The target was the tetracycline repressor TetR C-terminal domain-containing protein from Actinomycetes.

Target sequence: MGSRDELLDTVTETVVTAALAARPTGAAATPGDEIRVVALALFDAIAEHSWLATRLILQVVRNPVGPVTVGIFERIGRQVEALGVPQGSWFDAASTLVHYILGAVSQNAHIDGGSSAVEPDRAEFLDASVTAWQELDPEDYPFMHAIVGQLGEHDDREQFLTGIAIVLDGLTRLG

Starting minibinder sequence: GDSDDDDDDYSDEEVKKLRKQIRYFLKKFKGSDSPEAKSAKKLLRLAMRMLKNGDDLDDVKFILEIVYETFLRPQ

Predicted starting complex, target first:
Amino acid sequence: MGSRDELLDTVTETVVTAALAARPTGAAATPGDEIRVVALALFDAIAEHSWLATRLILQVVRNPVGPVTVGIFERIGRQVEALGVPQGSWFDAASTLVHYILGAVSQNAHIDGGSSAVEPDRAEFLDASVTAWQELDPEDYPFMHAIVGQLGEHDDREQFLTGIAIVLDGLTRLG
Amino acid sequence: GDSDDDDDDYSDEEVKKLRKQIRYFLKKFKGSDSPEAKSAKKLLRLAMRMLKNGDDLDDVKFILEIVYETFLRPQ
């Protein structure tokens, strides 16, 4: 067997391909809903396999012509086209969606799986973060104090979908 | 037996167990050409090849865990 990286790349490709195949294109009512299907397939796969987020990011960064990267871009990009985004903006629109999805699922997986060690669980991480934000000097960081309650109340899945909705709203204004 | 006599019975017995598990999982996908079955079979064939090559058994166990969690565990 080659390196451990080669093993993880093969497993990553297989798991992601299976997650996307389990949710075939064309079942959703709108192109935005089709994008949410892809996004949630990745979100759910990473929730079940905490190691996957880092490996998926590495595949996209290190192998931009690999089947995972081009498959995700193609699937998202077809919906960007169906949304009526002007063709001159397709690359930026698709890239923005892919970057948001990968960044958010990766950031949430690191938080859920802890930091570098075996982790505090998500609730402990959030409690510590709320406490740390509350201790910031309010004259220096008034915005952080204004949103600390939202940090303590948020749900990762709902926040992820809200971000997709914000990006989609922005994309429909291109042109 | 060639897998069970040279160095330690512990290693040989674990290899036999893992081989049985790989074959059991392969049987679950026998006759299916769905994309899910093709993906699972690809991983299981990799696991079997790694066992034959004497690769790290923890990597074989990892593959089997992924196949179970991704394709066999009830959703």
């Amino acid at each position: 067997m080659g390196s451990r990286d080669e093993l993880l790349d093969t497993v990553t490709e297989t798991v992601v391909t299976a997650a996307l195949a389990a949710r075939p294109t064309g079942a959703a009512a709108t192109p935005g809903d089709e994008i949410r299907v892809v996004a949630l397939a990745l979100f759910d796969a990473i929730a079940e396999h905490s190691w996957l987020a880092t490996r998926l990011i590495l595949q996209v960064v290190r192998n931009p012509v690999g089947p995972v990267t081009v498959g995700i871009f193609e699937r998202i990009g077809r919906q960007v086209e169906a949304l009526g985004v002007p063709q001159g903006s397709w690359f930026d629109a698709a890239s923005t969606l892919v970057h948001y999805i990968l960044g958010a699922v990766s950031q949430n997986a690191h938080i859920d799986g802890g930091s570098s060690a075996v982790e505090p669980d998500r609730a402990e991480f959030l409690d510590a973060s709320v406490t740390a934000w509350q201790e910031l000097d309010p004259e220096d960081y008034p915005f952080m104090h204004a949103i600390v309650g939202q940090l303590g109340e948020h749900d990762d899945r709902e926040q992820f979908l809200t971000g997709i909705a914000i990006v989609l709203d922005g994309l429909t204004r291109l042109g | 037996g060639d897998s069970d006599d040279d160095d330690d019975d512990y290693s040989d017995e674990e290899v036999k167990k893992l081989r049985k598990q790989i074959r059991y999982f392969l049987k679950k996908f026998k006759g299916s050409d769905s994309p899910e079955a093709k993906s699972a079979k690809k991983l299981l064939r990799l696991a079997m090849r790694m066992l034959k090559n004497g690769d790290d058994l923890d990597d074989v166990k990892f593959i089997l865990e992924i196949v179970y969690e991704t394709f066999l565990r009830p959703q």

All structures and outcomes described here were computed from models of the binding interface, and none was measured.

## Design 1: F71→Y

F71, in the binder's third helix, rested against the target's T14 and A18. Introducing F71→Y was predicted to raise binding. The tyrosine only grazed the target's T14, V15 and A18, but the binder's S39 gained a hydrogen bond to the backbone of T14, so the benefit may have been indirect. This design became the parent, the best so far and the basis for the next swap.

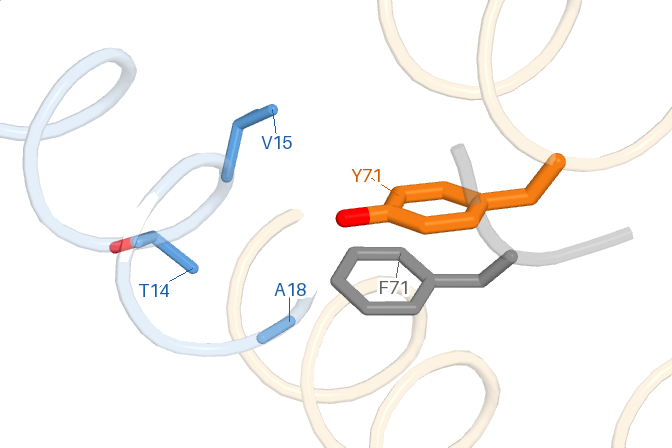
F71→Y beside the target's T14, V15 and A18, with the old side chain gray, the new one orange and target residues blue. In every panel, a dashed line is a polar contact in that particular model; some don't hold up in repeat predictions, and the text doesn't count them.

## Design 2: D59→I

The binder's D59, also in the third helix, formed a salt bridge with the target's R4 and touched L7. Against the parent, the D59→I variant lost heavily on predicted affinity. It had no reliable modelled placement on the target. Isoleucine could offer L7 a nonpolar surface, but the charge pairing it removed was probably worth more.

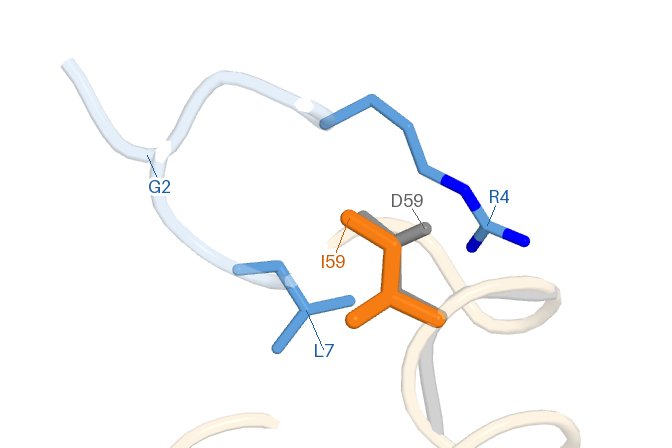
D59→I, overlaid on the parent's pose, with the target's G2, R4 and L7.

## Design 3: S39→V

S39, in the binder's second helix, hydrogen-bonded to the backbone of the target's T14. The complex bearing S39→V was predicted to be far looser than the parent's. No dependable binding arrangement emerged. Valine lacks the hydroxyl and adds a branch, which may have been too bulky so near the target's helix.

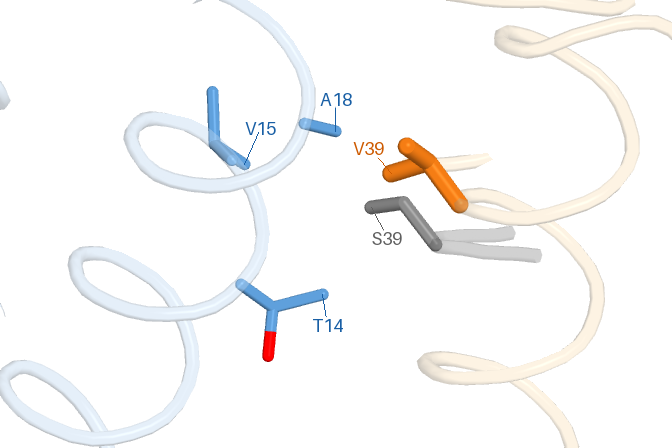
S39→V with the target's T14, V15 and A18.

## Design 4: I66→N

I66, in the binder's third helix, lay against the target's V11, H49 and W51. Carrying I66→N, the binder was expected to bind much more weakly than the parent. Its position on the target became uncertain. Asparagine's polar amide was probably a poor match for a valine and two aromatic rings.

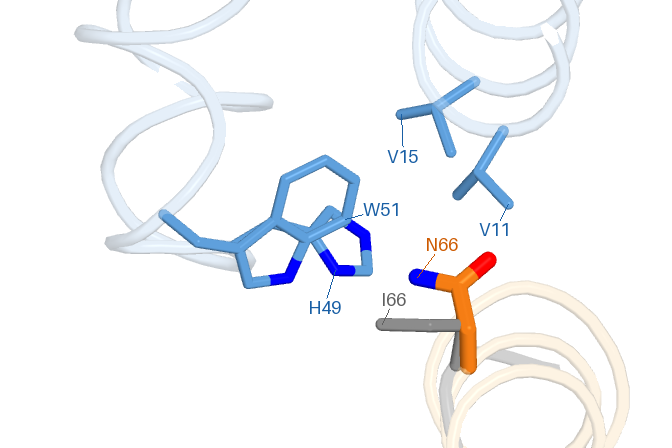
I66→N with the target's V11, V15, H49 and W51.

## Design 5: S39→E

This swap replaced the binder's S39, the hydrogen-bond partner of the target's T14 backbone, with glutamate. Introducing S39→E was predicted to lower binding sharply. The model gave no trustworthy complex. A longer, charged side chain probably lacked room here, and a carboxylate cannot donate a hydrogen bond to a backbone carbonyl.

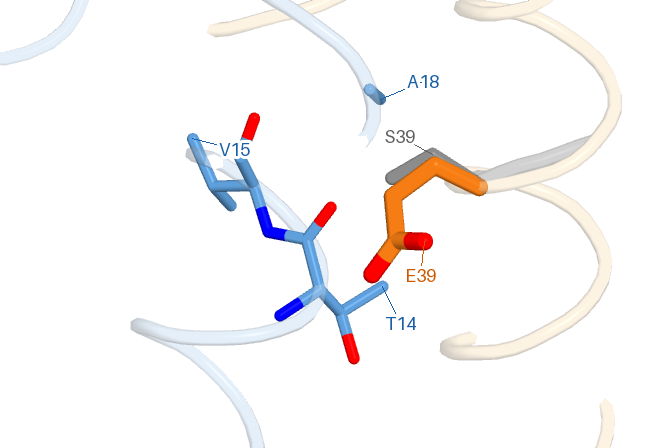
S39→E, overlaid on the parent's pose, with the target's T14, V15 and A18.

## Design 6: I66→Y

Tyrosine took the place of the binder's I66, which touched the target's V11, H49 and W51. Against the parent, the I66→Y variant fell far behind on predicted affinity. It did not dock convincingly. Although tyrosine can stack with aromatic neighbours, its ring was probably too large for this space.

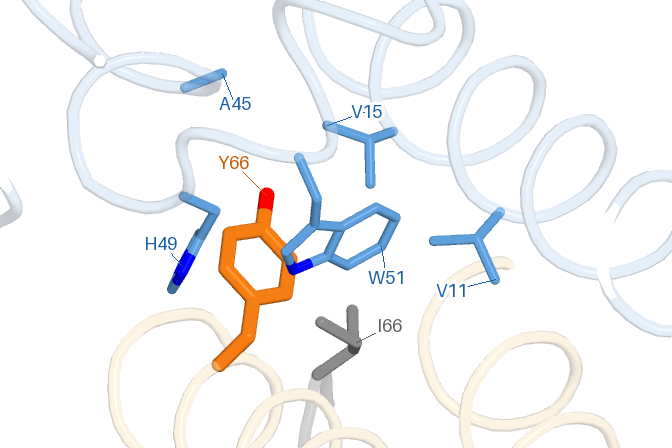
I66→Y with the target's V11, V15, A45, H49 and W51.

## Design 7: L43→S

From the binder's second helix, L43 covered the target's V11 and T14. The modelled complex bearing L43→S was likely much looser than the parent's. The binder's placement was left unresolved. A small, polar serine presumably exposed the nonpolar surface that leucine had shielded from water.

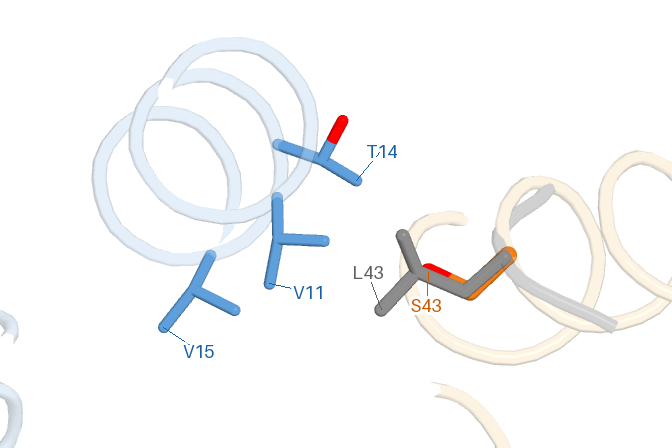
L43→S, overlaid on the parent's pose, with the target's V11, T14 and V15.

## Design 8: I66→T

The binder's I66, set against the target's V11, H49 and W51, was changed to threonine. Carrying I66→T, the binder was predicted to bind far more strongly than the parent. T66 kept the contacts with V11 and H49 but not W51, and the binder's K42 now reached the target's T14.

Threonine branches at the β-carbon, as isoleucine does and asparagine and tyrosine do not, but it is shorter. That compact shape may have let the helices seat better. This design, with Y71 and T66, became the parent.

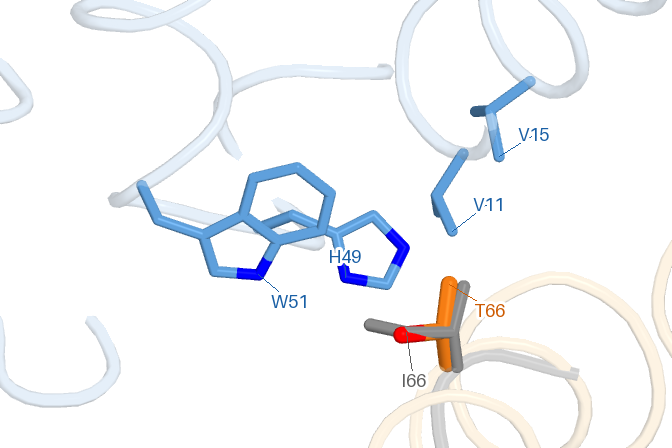
I66→T with the target's V11, V15, H49 and W51.

## Design 9: E36→K

E36, in the binder's second helix, only brushed the target's A22. Introducing E36→K was predicted to reduce binding greatly. The lysine made no lasting contact with the target, and the binder's T66 lost touch with the target's H49. These small changes did not explain so large a loss, though the charge reversal may have mattered.

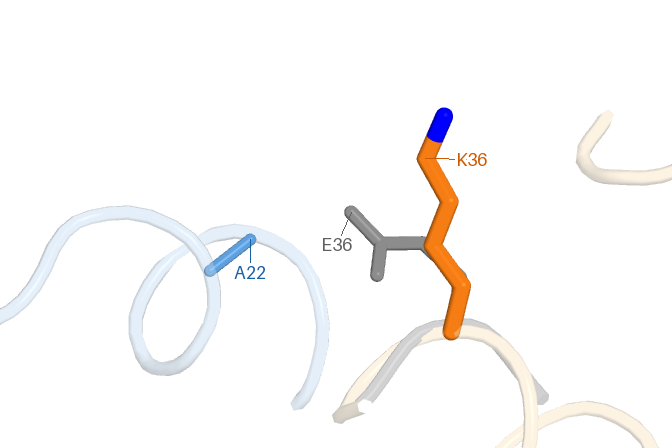
E36→K with the target's A22.

## Design 10: S39→A

Alanine replaced the binder's S39, which was hydrogen-bonded to the target's T14 backbone. Against the parent, the S39→A variant roughly tied on predicted affinity, and the parent was retained. A39 lightly touched the target's T14 and A18, while the binder's K42 lost its contact with T14. The hydrogen bond thus seemed dispensable in this parent. Alongside the valine and glutamate results, this suggested that small size mattered most.

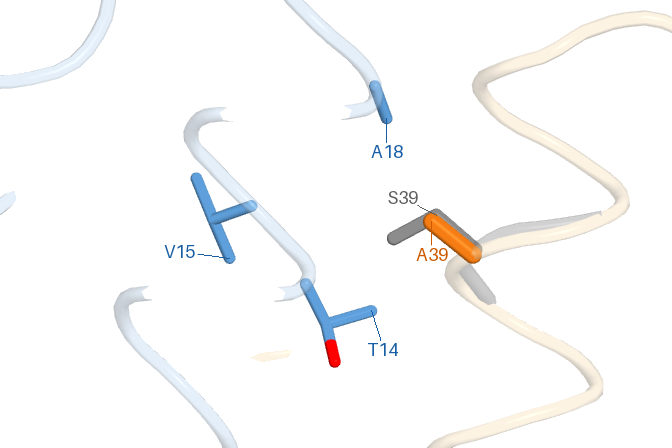
S39→A with the target's T14, V15 and A18.

## Design 11: T70→L

T70, in the binder's third helix, hydrogen-bonded to H49 in a target loop. The complex bearing T70→L was expected to be much looser than the parent's. Leucine lay against the target's V15 and H49 without that bond, and the binder's F62 and T66 lost contact with the target's R4 and H49, respectively. The added nonpolar contact apparently could not make up for the missing hydroxyl or the extra bulk.

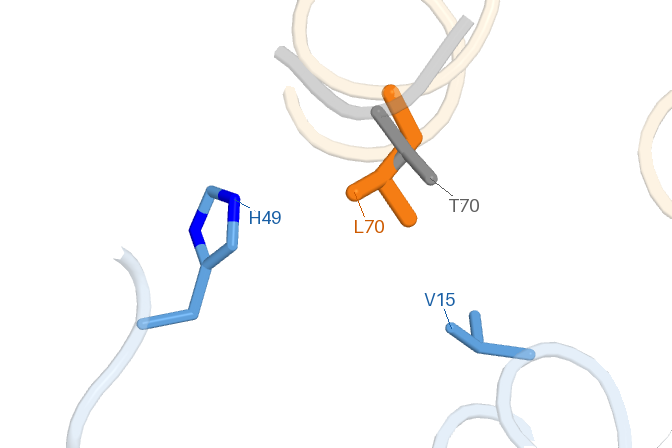
T70→L with the target's V15 and H49.

## Design 12: P35→W

P35, in the binder's second helix, sat against the target's A21 and A22. Carrying P35→W, the binder was predicted to be far weaker than the parent. Tryptophan touched A21 and hydrogen-bonded to its backbone, but the A22 contact disappeared, as did that between the binder's T66 and the target's H49. Compact, rigid proline probably fitted this shallow alanine surface better than a large indole.

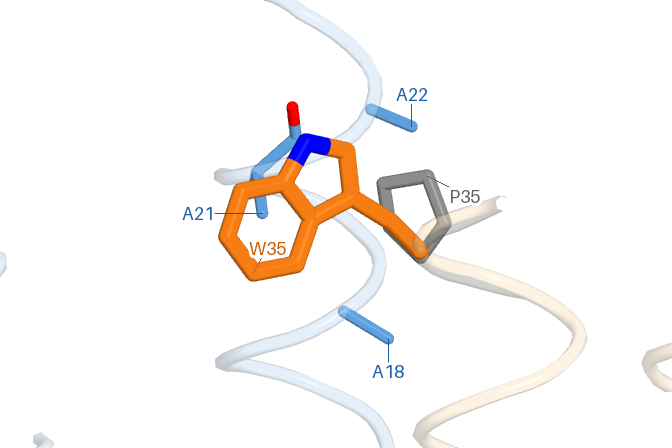
P35→W with the target's A18, A21 and A22.

## Design 13: F62→Y

F62, in the binder's third helix, nestled among the target's R4, L7, L8, V11 and W51. Introducing F62→Y was predicted to lower binding severely. No credible docked arrangement was found. The added hydroxyl probably crowded this largely nonpolar pocket, or was buried without a hydrogen-bond partner.

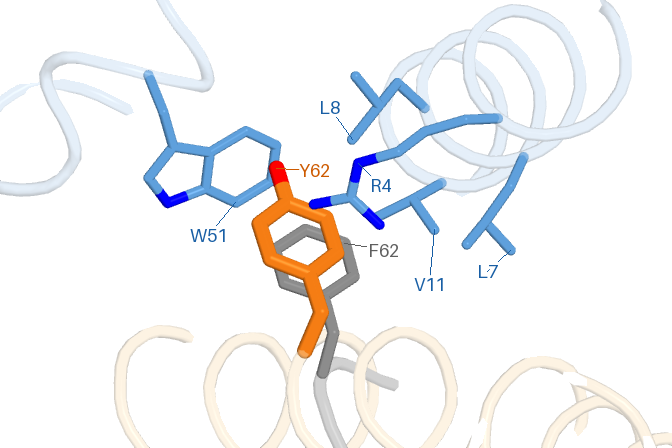
F62→Y with the target's R4, L7, L8, V11 and W51.

## Design 14: Y71→H

The binder's Y71 made glancing contact with the target's T14, V15 and A18. Against the parent, the Y71→H variant lost by a wide margin on predicted affinity. Histidine still skimmed T14 and A18, but the binder's K42, F62 and T66 lost contact with the target's T14, R4 and H49, respectively. Such scattered losses suggested that the smaller ring altered how the whole binder sat.

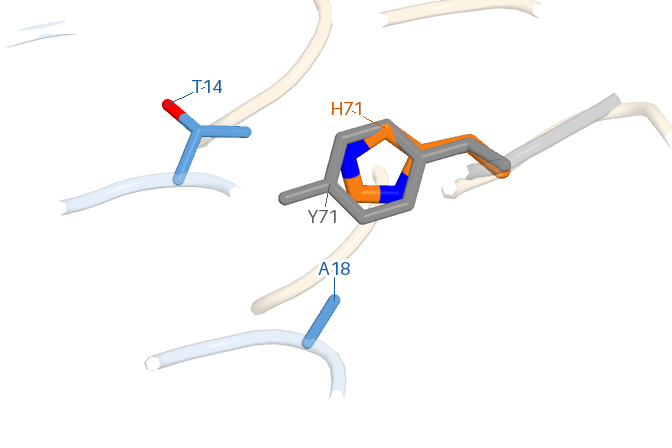
Y71→H with the target's T14 and A18, the parent overlaid on the variant's pose.

## Design 15: T70→S

Serine replaced the binder's T70, the hydrogen-bond partner of the target's H49. The complex bearing T70→S was predicted to be about as tight as that of the parent, which stayed in place. S70 preserved the bond, although the binder's T66 no longer touched H49. Set beside the leucine result, this implied that a small hydroxyl-bearing side chain was needed and that threonine's methyl was optional.

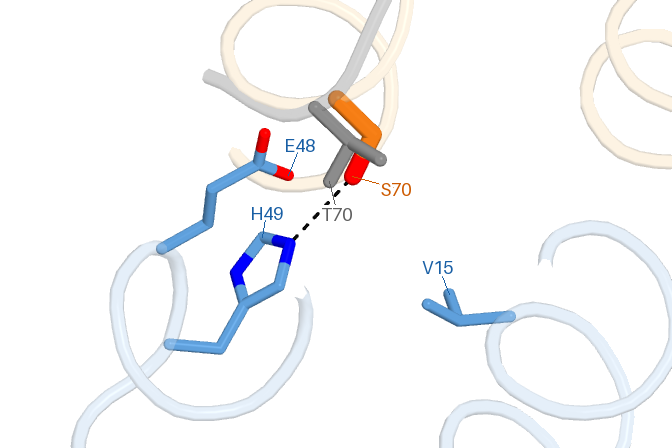
T70→S with the target's V15, E48 and H49.

## Design 16: Y71→F

The binder's Y71, lightly touching the target's T14, V15 and A18, was returned to phenylalanine. Carrying Y71→F, the binder was expected to bind much more weakly than the parent. F71 rested on A18, but the binder's P35, K42 and F62 lost contact with the target's A22, T14 and R4, respectively. Tyrosine had now outperformed phenylalanine in two backgrounds. Its hydroxyl seemed to matter, though its own contacts did not show why.

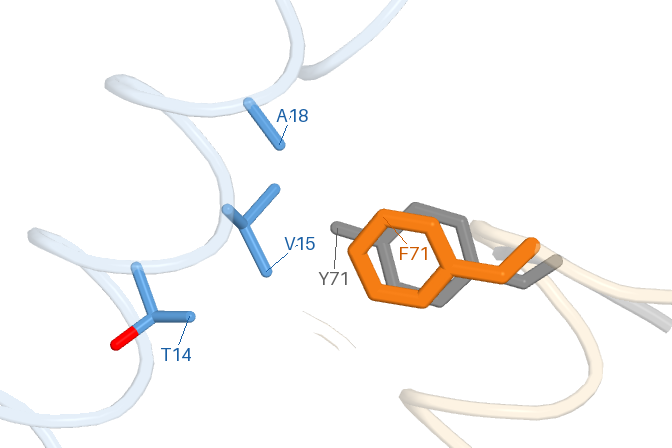
Y71→F with the target's T14, V15 and A18.

## Design 17: T66→V

The binder's T66 touched the target's V11 and H49. Introducing T66→V was predicted to leave binding essentially intact, and the parent was kept. Valine made the same contacts. Because it has nearly threonine's shape without the hydroxyl, the earlier gain over isoleucine probably came from size rather than polarity.

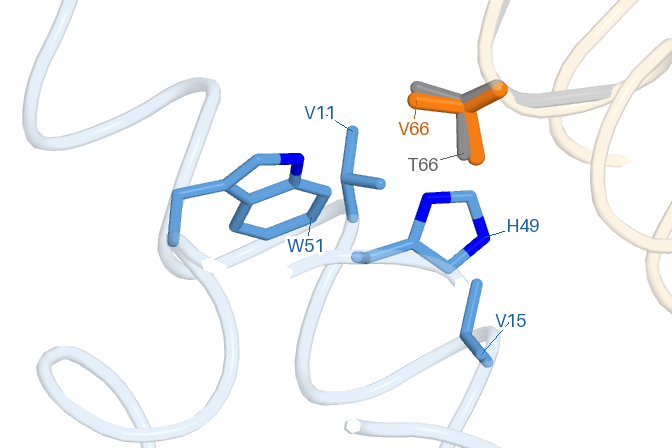
T66→V with the target's V11, V15, H49 and W51.

## What the target wants from a binder

The best design overall was design 8, which carried F71→Y and I66→T and was predicted to bind far better than the starting binder, with a confidently modelled interface.

Final sequence: GDSDDDDDDYSDEEVKKLRKQIRYFLKKFKGSDSPEAKSAKKLLRLAMRMLKNGDDLDDVKFILETVYETYLRPQ

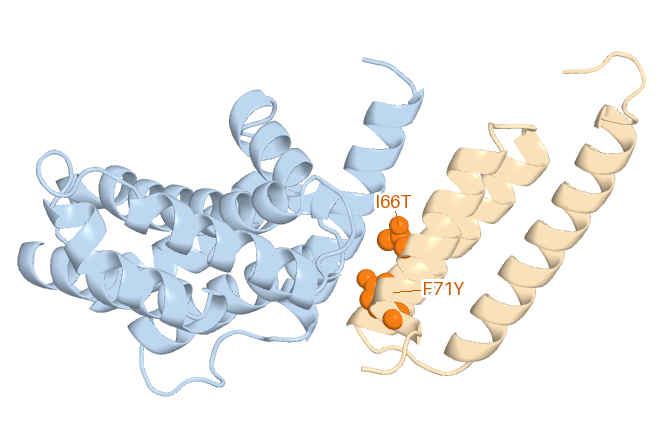
The final complex, with the target pale blue, the binder pale orange and the side chains changed from the start as orange spheres.

The predictions favored a nonpolar core, with the binder's F62 among the target's L7, L8, V11 and W51, and its L43 over V11 and T14. The binder's M50 and I63 also covered the target's L7, but were not varied. Binder position 66 was best filled by a small β-branched residue, threonine or valine.

Around that core, the models favored the binder's D59 paired with the target's R4, threonine or serine at 70 bonded to the target's H49, and serine or alanine at 39 beside the target's T14. They also preferred the binder's P35, E36 and Y71, even though the last two had little direct contact. The binder's E69 lay near the target's like-charged E48, a possible repulsion that went untested.

The predictions argued against added bulk at binder positions 35, 39, 66 and 70, and against polar substitutions at 43 and 62 or an amide at 66. They also disfavored removing the charge at 59, reversing it at 36, or exchanging the tyrosine at 71 for phenylalanine or histidine.